# Nanobody variants against large ribosomal subunit protein mL53

Target, mL53 from Dothideomycetes: MLTKYITTVTTSFSPFNPRSGKTARTFLAMLPPNARADGMTIDVKLLPRAQMNLPATLGLKFKDGKELKLDLEKLKIREIQNEVDRHSRTLKRKEDLTGN

Starting nanobody, numbered sequentially along the chain: EVQLVESGGRLVRTGGSLRLSCAASGDIGIIPLMGWFRQAPGKEREVVAEIFILNGVALHADFVKGRFTISRDNAKNTVYLQMNSLKPEDTAVYYCAAIVDTDRGQSQEHWGQGTQVTVSS

The predicted pose of the binder on its target:
């Protein structure tokens, strides 16, 4: 998963929910170790047990300002990776053409 | 079997600081996630912070952001919770938790016995 062009990760999930929390945790586990040091904002709302049945959410913002809102109730991790890489590759091509 | 041993809980004054430790030992396999939870008398257990062991991404509950910091020392299989600007409402038993993947691809949750933190006026 190409994460270079992601500026913001926003997610909400419960550690007590084994299904929807699994996808969110898997995404977060795929982030590079220096993501925050390199300027990525990772904003996580950890839902309490009383709210464990609220839908988990995943939002991404890219360097060009594009935002993705990804439905963790419908999307599996591979589908999320594909959505990220589709936009990241577009930004990589623009960077390569402009020398940025 | 994984064993989690918390330490560092004690009585401190409002505004004080405290560092909790949780050492993992035994047949630990691959531990993808460790965290701190707390439970005050008569209340539900709530998540305080979690850390992904492999990439070091740390997550904090909103009510502790800016005051508490989770960190790790993978060489010692230990996680820490640095607690600053303590308030009386932080009084609770603090539990360490780990999610361990087994050789058979199963995941198990493990809990420590807890350490008492008491914050006085």

All structures here are modeled, and every effect on binding is a prediction rather than a measurement.

1. Problem: The binder changes I28P in CDR1 and G105A in CDR3 replace residues with no steady target contact. Is the predicted result a gain, a loss, or a wash? Solution: A gain, and both changes enter the running best. The A105 backbone hydrogen-bonds to target K22, and binder E44 forms a salt bridge with target R49. Both changes may stiffen their loops, but neither is tested alone.

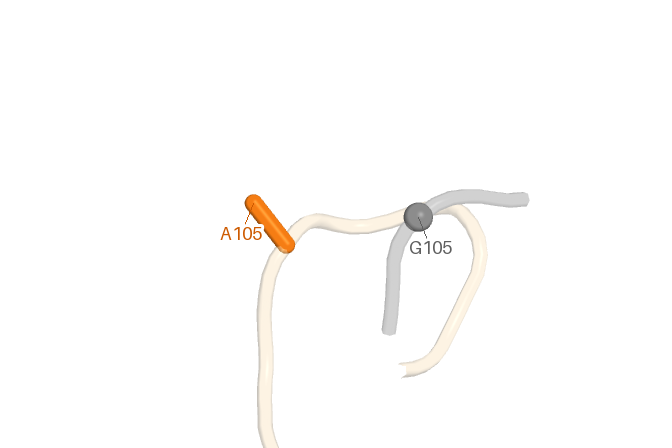
G105A, with the old binder laid onto the new pose, the old side chain gray and the new one orange; target residues, blue in close-ups, are too distant to appear. Here and below, any dashes link polar atoms that lie close in one sampled model; the text follows the consensus of the predictions, so the two can differ.

2. Problem: Binder V57, in CDR2, rests against target I42. Is V57F a predicted upgrade over the running best? Solution: No, it's a large downgrade. F57 reaches target L31 and P33 as well as I42, but the salt bridges from binder E44 and E50 to target R49 and R25 disappear. The bulky ring may push the binder out of position.

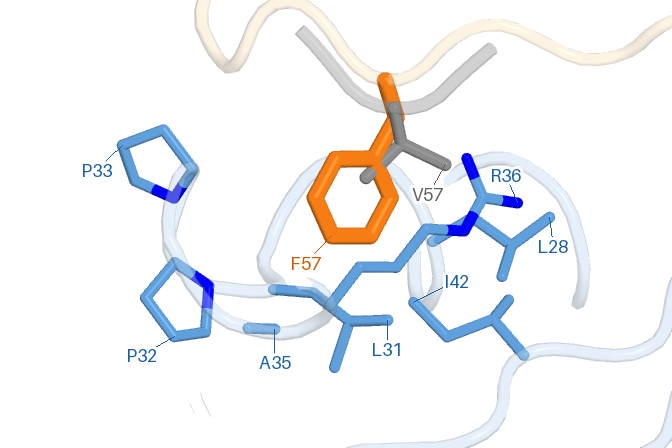
V57F near target L31, P33 and I42.

3. Problem: Binder L59, in CDR2, sits against target L28, V44 and L46. Up, down, or flat: how does L59D affect predicted binding? Solution: Far down. The variant cannot be placed reliably on the target, probably because burying a charge among these hydrophobic side chains is costly.

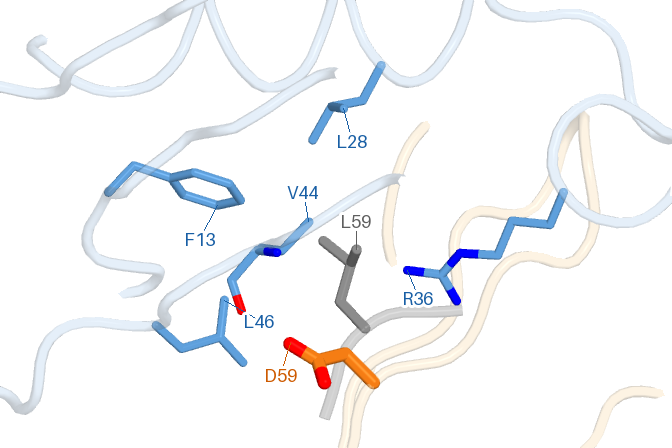
L59D near target F13, L28, V44 and L46.

4. Problem: Binder D101, in CDR3, makes no consistent target contact. A quick check on D101N: predicted gain, loss, or wash? Solution: A gain, and it joins the running best. N101 has no consistent partner either, so contacts don't explain the result. Removing the negative charge may affect the loop's shape or electrostatics.

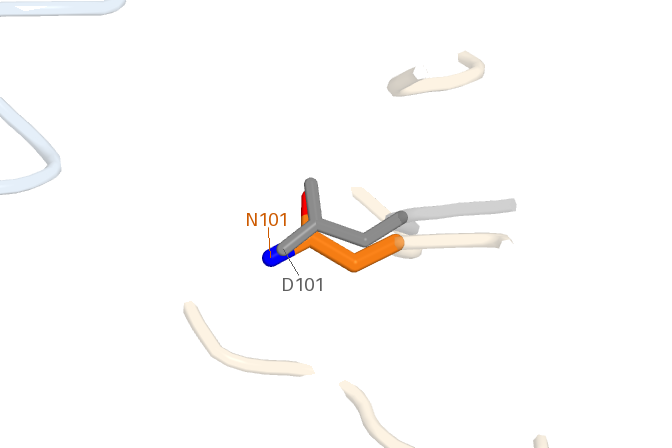
D101N, with no target residue near enough to draw.

5. Problem: In the running best, binder A105 no longer has a steady target contact. Is A105S an upgrade for predicted binding? Solution: No, it's a sideways move, so alanine stays. Serine only grazes target K22, and its hydroxyl apparently finds nothing useful to do.

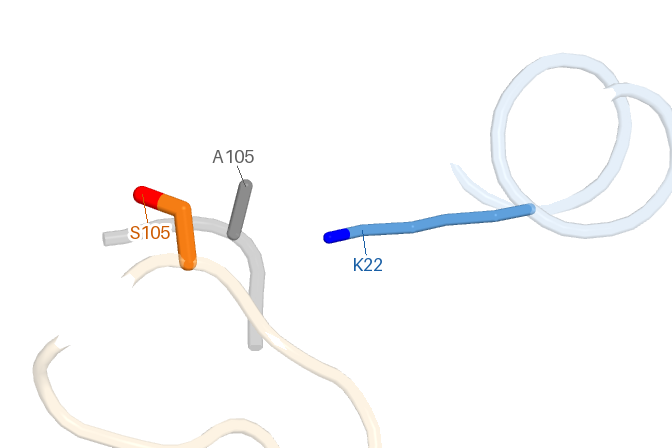
A105S beside target K22.

6. Problem: Binder N55, in CDR2, hydrogen-bonds to the backbone of target L28, A29 and L31, and leans on L31. Does N55D send predicted binding up, down, or leave it flat? Solution: Sharply down, with no dependable bound arrangement. Asparagine's amide can donate hydrogen bonds to backbone carbonyls. Aspartate is similar in shape but cannot donate, and its charge probably repels those oxygens.

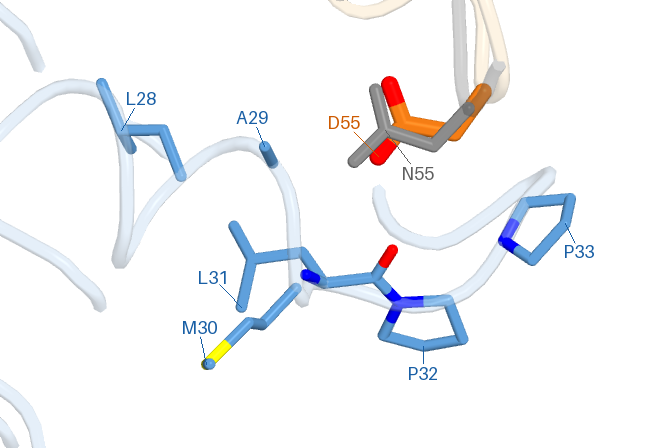
N55D laid onto the earlier design's pose, near target L28, A29 and L31.

7. Problem: A105Q puts a longer side chain at a CDR3 position that lacks a steady target partner. Is the prediction a gain, a loss, or a wash? Solution: A wash, and alanine stays again. Like serine, glutamine merely brushes target K22, suggesting that this side chain contributes little to the interface.

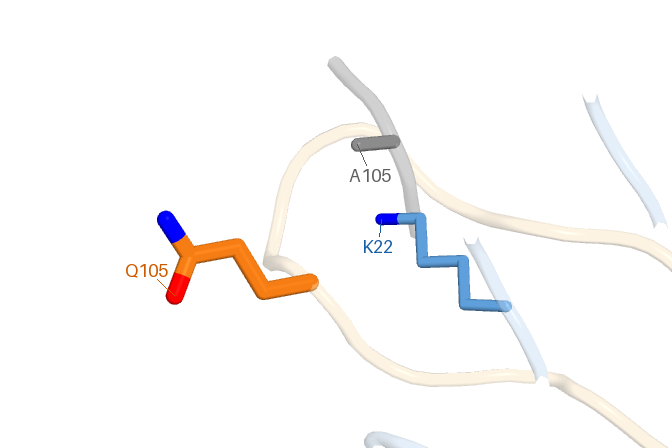
A105Q beside target K22, with the old binder laid onto the new pose.

8. Problem: Binder L59 now nestles against target F13, V44 and L46, all in strands. Is L59W expected to be an upgrade? Solution: No, it's a large downgrade, and the model settles on no reliable placement. Tryptophan is hydrophobic but probably too large for the space leucine fills.

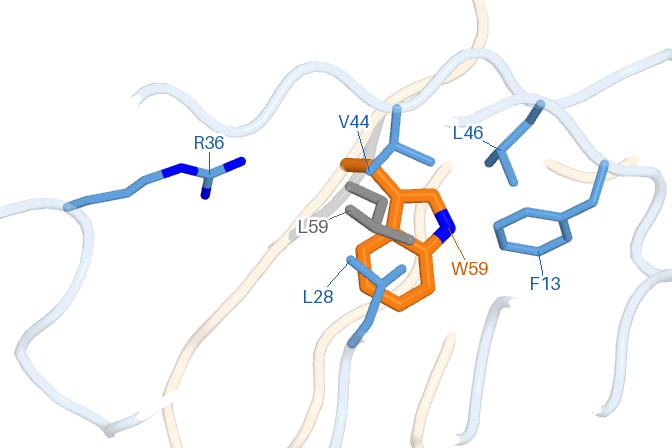
L59W near target F13, L28, V44 and L46.

9. Problem: Binder S107 and Q108, in CDR3, have no regular target contacts. Up, down, or flat: how does S107N with Q108Y affect predicted binding? Solution: Up, and both are carried forward. N107 lies against target P18, while Y108 skims target P15 and R25. Binder Q106 gains a backbone-to-backbone hydrogen bond with target P18, and the backbone of binder D103 bonds to target K22. Binder V47 picks up target F16, though binder L33 leaves target R25. The pair may seat CDR3 better, but their contributions cannot be separated.

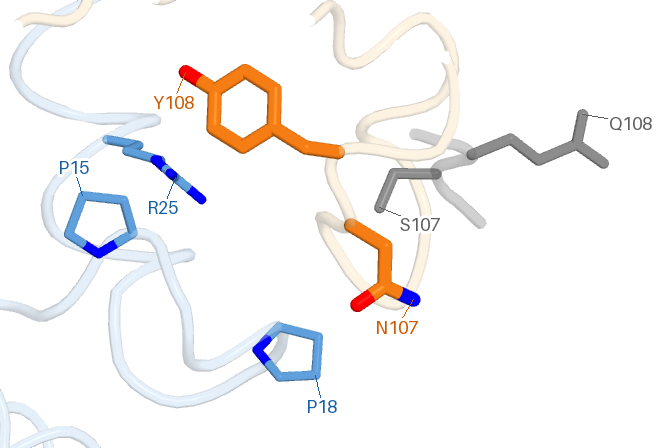
S107N and Q108Y near target P15, P18 and R25, with the old binder laid onto the new pose.

10. Problem: Binder E50, in CDR2, forms a salt bridge with R25 on a target helix, while binder R104, in CDR3, grazes target K22. E50V with R104Y: predicted gain, loss, or wash? Solution: A large loss. V50 scarcely reaches target L46, and Y104 has no steady partner. Binder V57, L59 and D103 lose their contacts with target I42, L28 and K22, respectively. The missing salt bridge is a plausible cause, though R104Y may contribute.

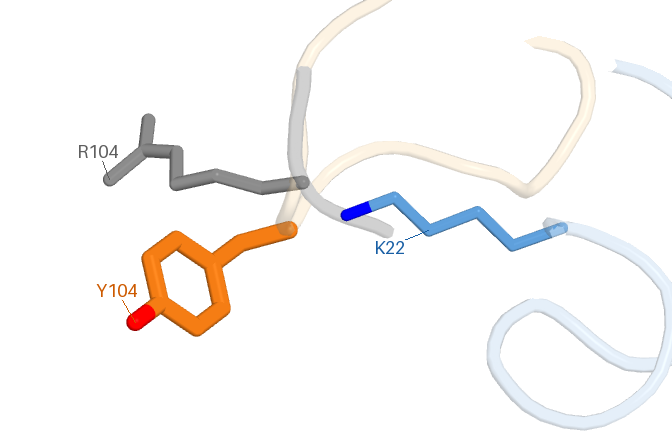
R104Y beside target K22.

11. Problem: Binder N55 hydrogen-bonds to the backbone of target L28, A29 and L31. Binder Q106 bonds to target P18 and R25 and lies along target K22. Is N55W with Q106L a predicted upgrade? Solution: No, it's a severe downgrade, with no trustworthy model of the complex. Both changes replace a hydrogen-bonding amide with a hydrophobic group, so either could be responsible.

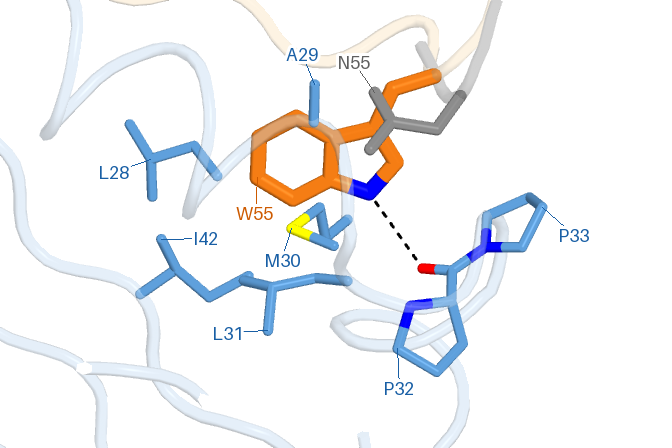
N55W near target L28, A29 and L31.

12. Problem: Binder L59 contacts target F13, L28, V44 and L46, and binder Q106 engages target P18, K22 and R25. With L59V and Q106E, is predicted binding up, down, or flat? Solution: Down. V59 keeps only target V44 and L46, and E106 touches target P18 without either former hydrogen bond. Binder D103 also loses its bond to target K22, although binder L33 and E44 gain contacts with target R25 and R49. Valine may underfill the patch and glutamate may unseat CDR3, but neither effect is isolated.

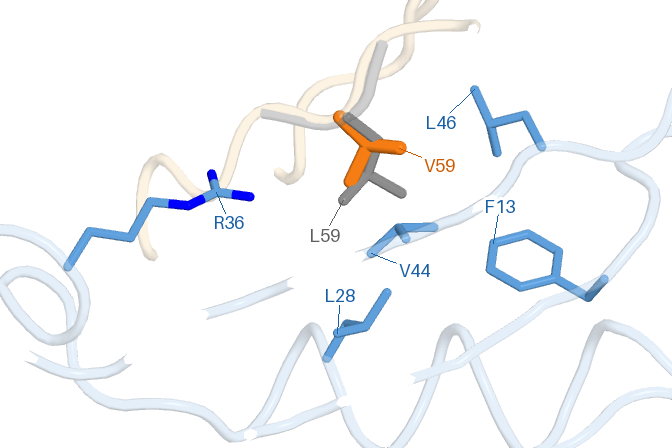
L59V near target F13, L28, V44 and L46.

13. Problem: Binder A105 now lightly touches target P18, and binder Y108 skims target P15 and R25. A quick check on A105F with Y108S: predicted gain, loss, or wash? Solution: A loss. F105 only brushes target K22, and S108 has no steady contact. Binder Q106 loses its backbone bond to target P18 and its contact with target K22, and binder V47 leaves target F16. New contacts from binder L33, F37 and E44 apparently don't compensate. Either change may disturb how CDR3 sits.

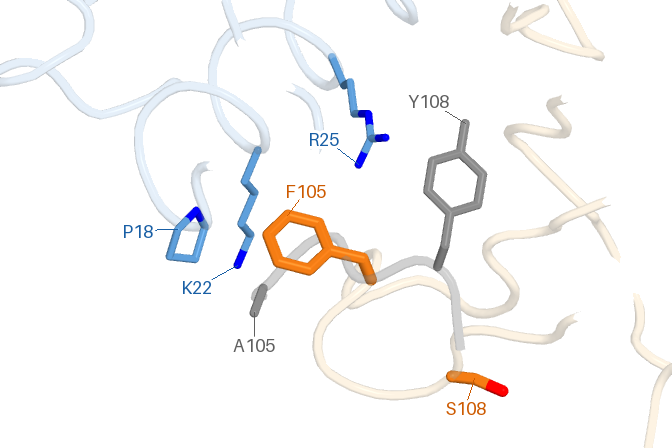
A105F and Y108S near target P18, K22 and R25, with the old binder laid onto the new pose.

14. Problem: With N107 and Y108 in the running best, binder L59 touches target F13, L28, V44 and L46. Is L59W a predicted upgrade in this setting? Solution: No, it's again a large downgrade. W59 keeps all four partners, but binder F52 loses target L28 and binder V57 loses target I42. Although binder L33 and E50 gain contacts with target R25 and P15, the big ring seems to fit at its neighbors' expense.

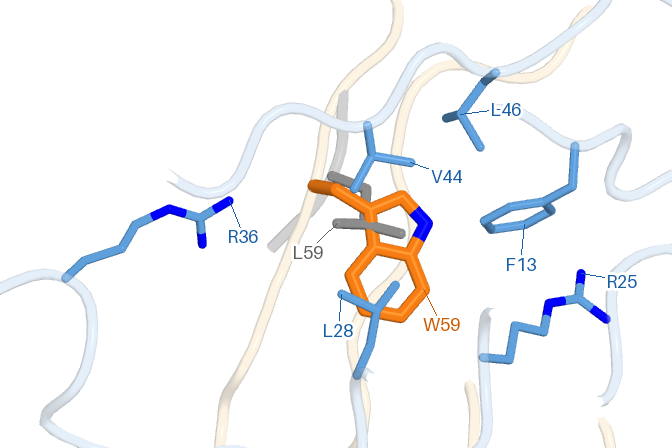
L59W near target F13, R25, L28, V44 and L46.

15. Problem: Binder E50 pairs with the charge of target R25, and binder Y108 grazes target P15 and R25. Up, down, or flat: how does E50D with Y108N affect predicted binding? Solution: Far down, and the binder's position becomes uncertain. Aspartate keeps the charge but may be too short for the salt bridge. Losing the tyrosine could also matter.

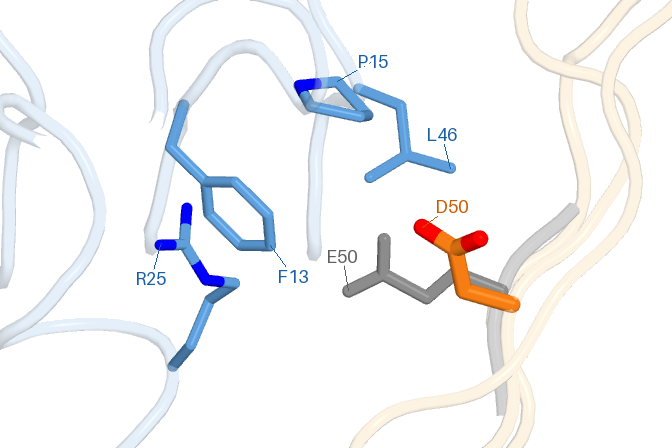
E50D near target F13, P15, R25 and L46.

16. Problem: Binder F52, in CDR2, covers the target's helical residues R25, L28 and A29, while binder Q106 engages target P18, K22 and R25. F52N with Q106T: predicted gain, loss, or wash? Solution: A large loss, with no convincing bound structure. Asparagine probably cannot replace the ring's broad surface, and threonine may lack glutamine's reach. The trial cannot say which matters more.

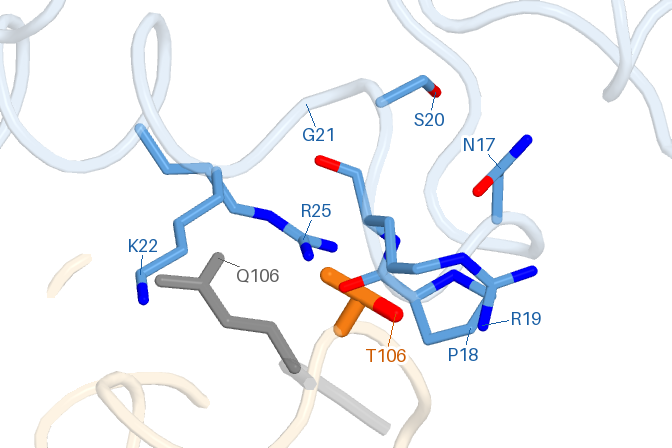
Q106T laid onto the earlier design's pose, near target P18, K22 and R25.

The best design overall comes from trial 9. It carries I28P, D101N, G105A, S107N and Q108Y, has a confidently modeled interface, and is predicted to bind far better than the start.

Final nanobody: EVQLVESGGRLVRTGGSLRLSCAASGDPGIIPLMGWFRQAPGKEREVVAEIFILNGVALHADFVKGRFTISRDNAKNTVYLQMNSLKPEDTAVYYCAAIVNTDRAQNYEHWGQGTQVTVSS

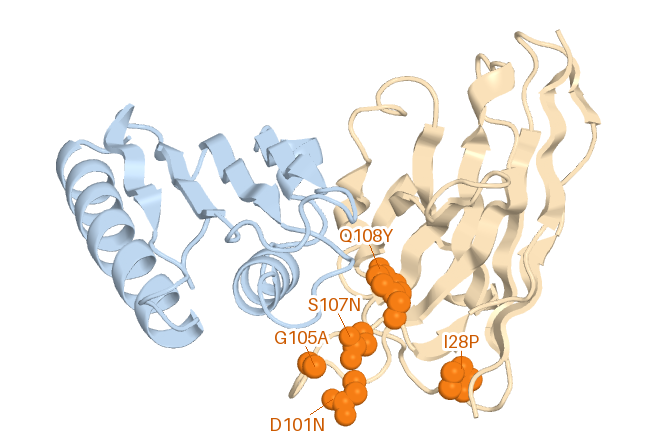
The final complex, with the target pale blue, the binder pale orange, and side chains that differ from the start as orange spheres.

The predictions favor a binder anchored by CDR2. Position 50 suits glutamate, paired with target R25, and position 52 suits an aromatic ring against the helix, though both are tested only alongside other changes. Position 55 favors asparagine, a compact hydrogen-bond donor for the target backbone. Position 57 prefers a small hydrophobic residue beside target I42, and position 59 a leucine-sized one against target F13, L28, V44 and L46.

Around this core, binder framework residues F37 and V47 supply hydrophobic contact with target F16, while binder K65 and the A58 backbone hydrogen-bond to the target's V44 backbone and R36, respectively. In CDR3, the predictions favor neutral N101, glutamine at 106, and N107 together with Y108, with the loop lying along target P18, K22 and R25. Position 105 tolerates alanine, serine or glutamine.

The predictions argue against negative charge at binder positions 55 and 59, bulky rings at 57 and 59, and changes that add contacts while costing the salt bridge to target R25 or the CDR3 hydrogen bonds.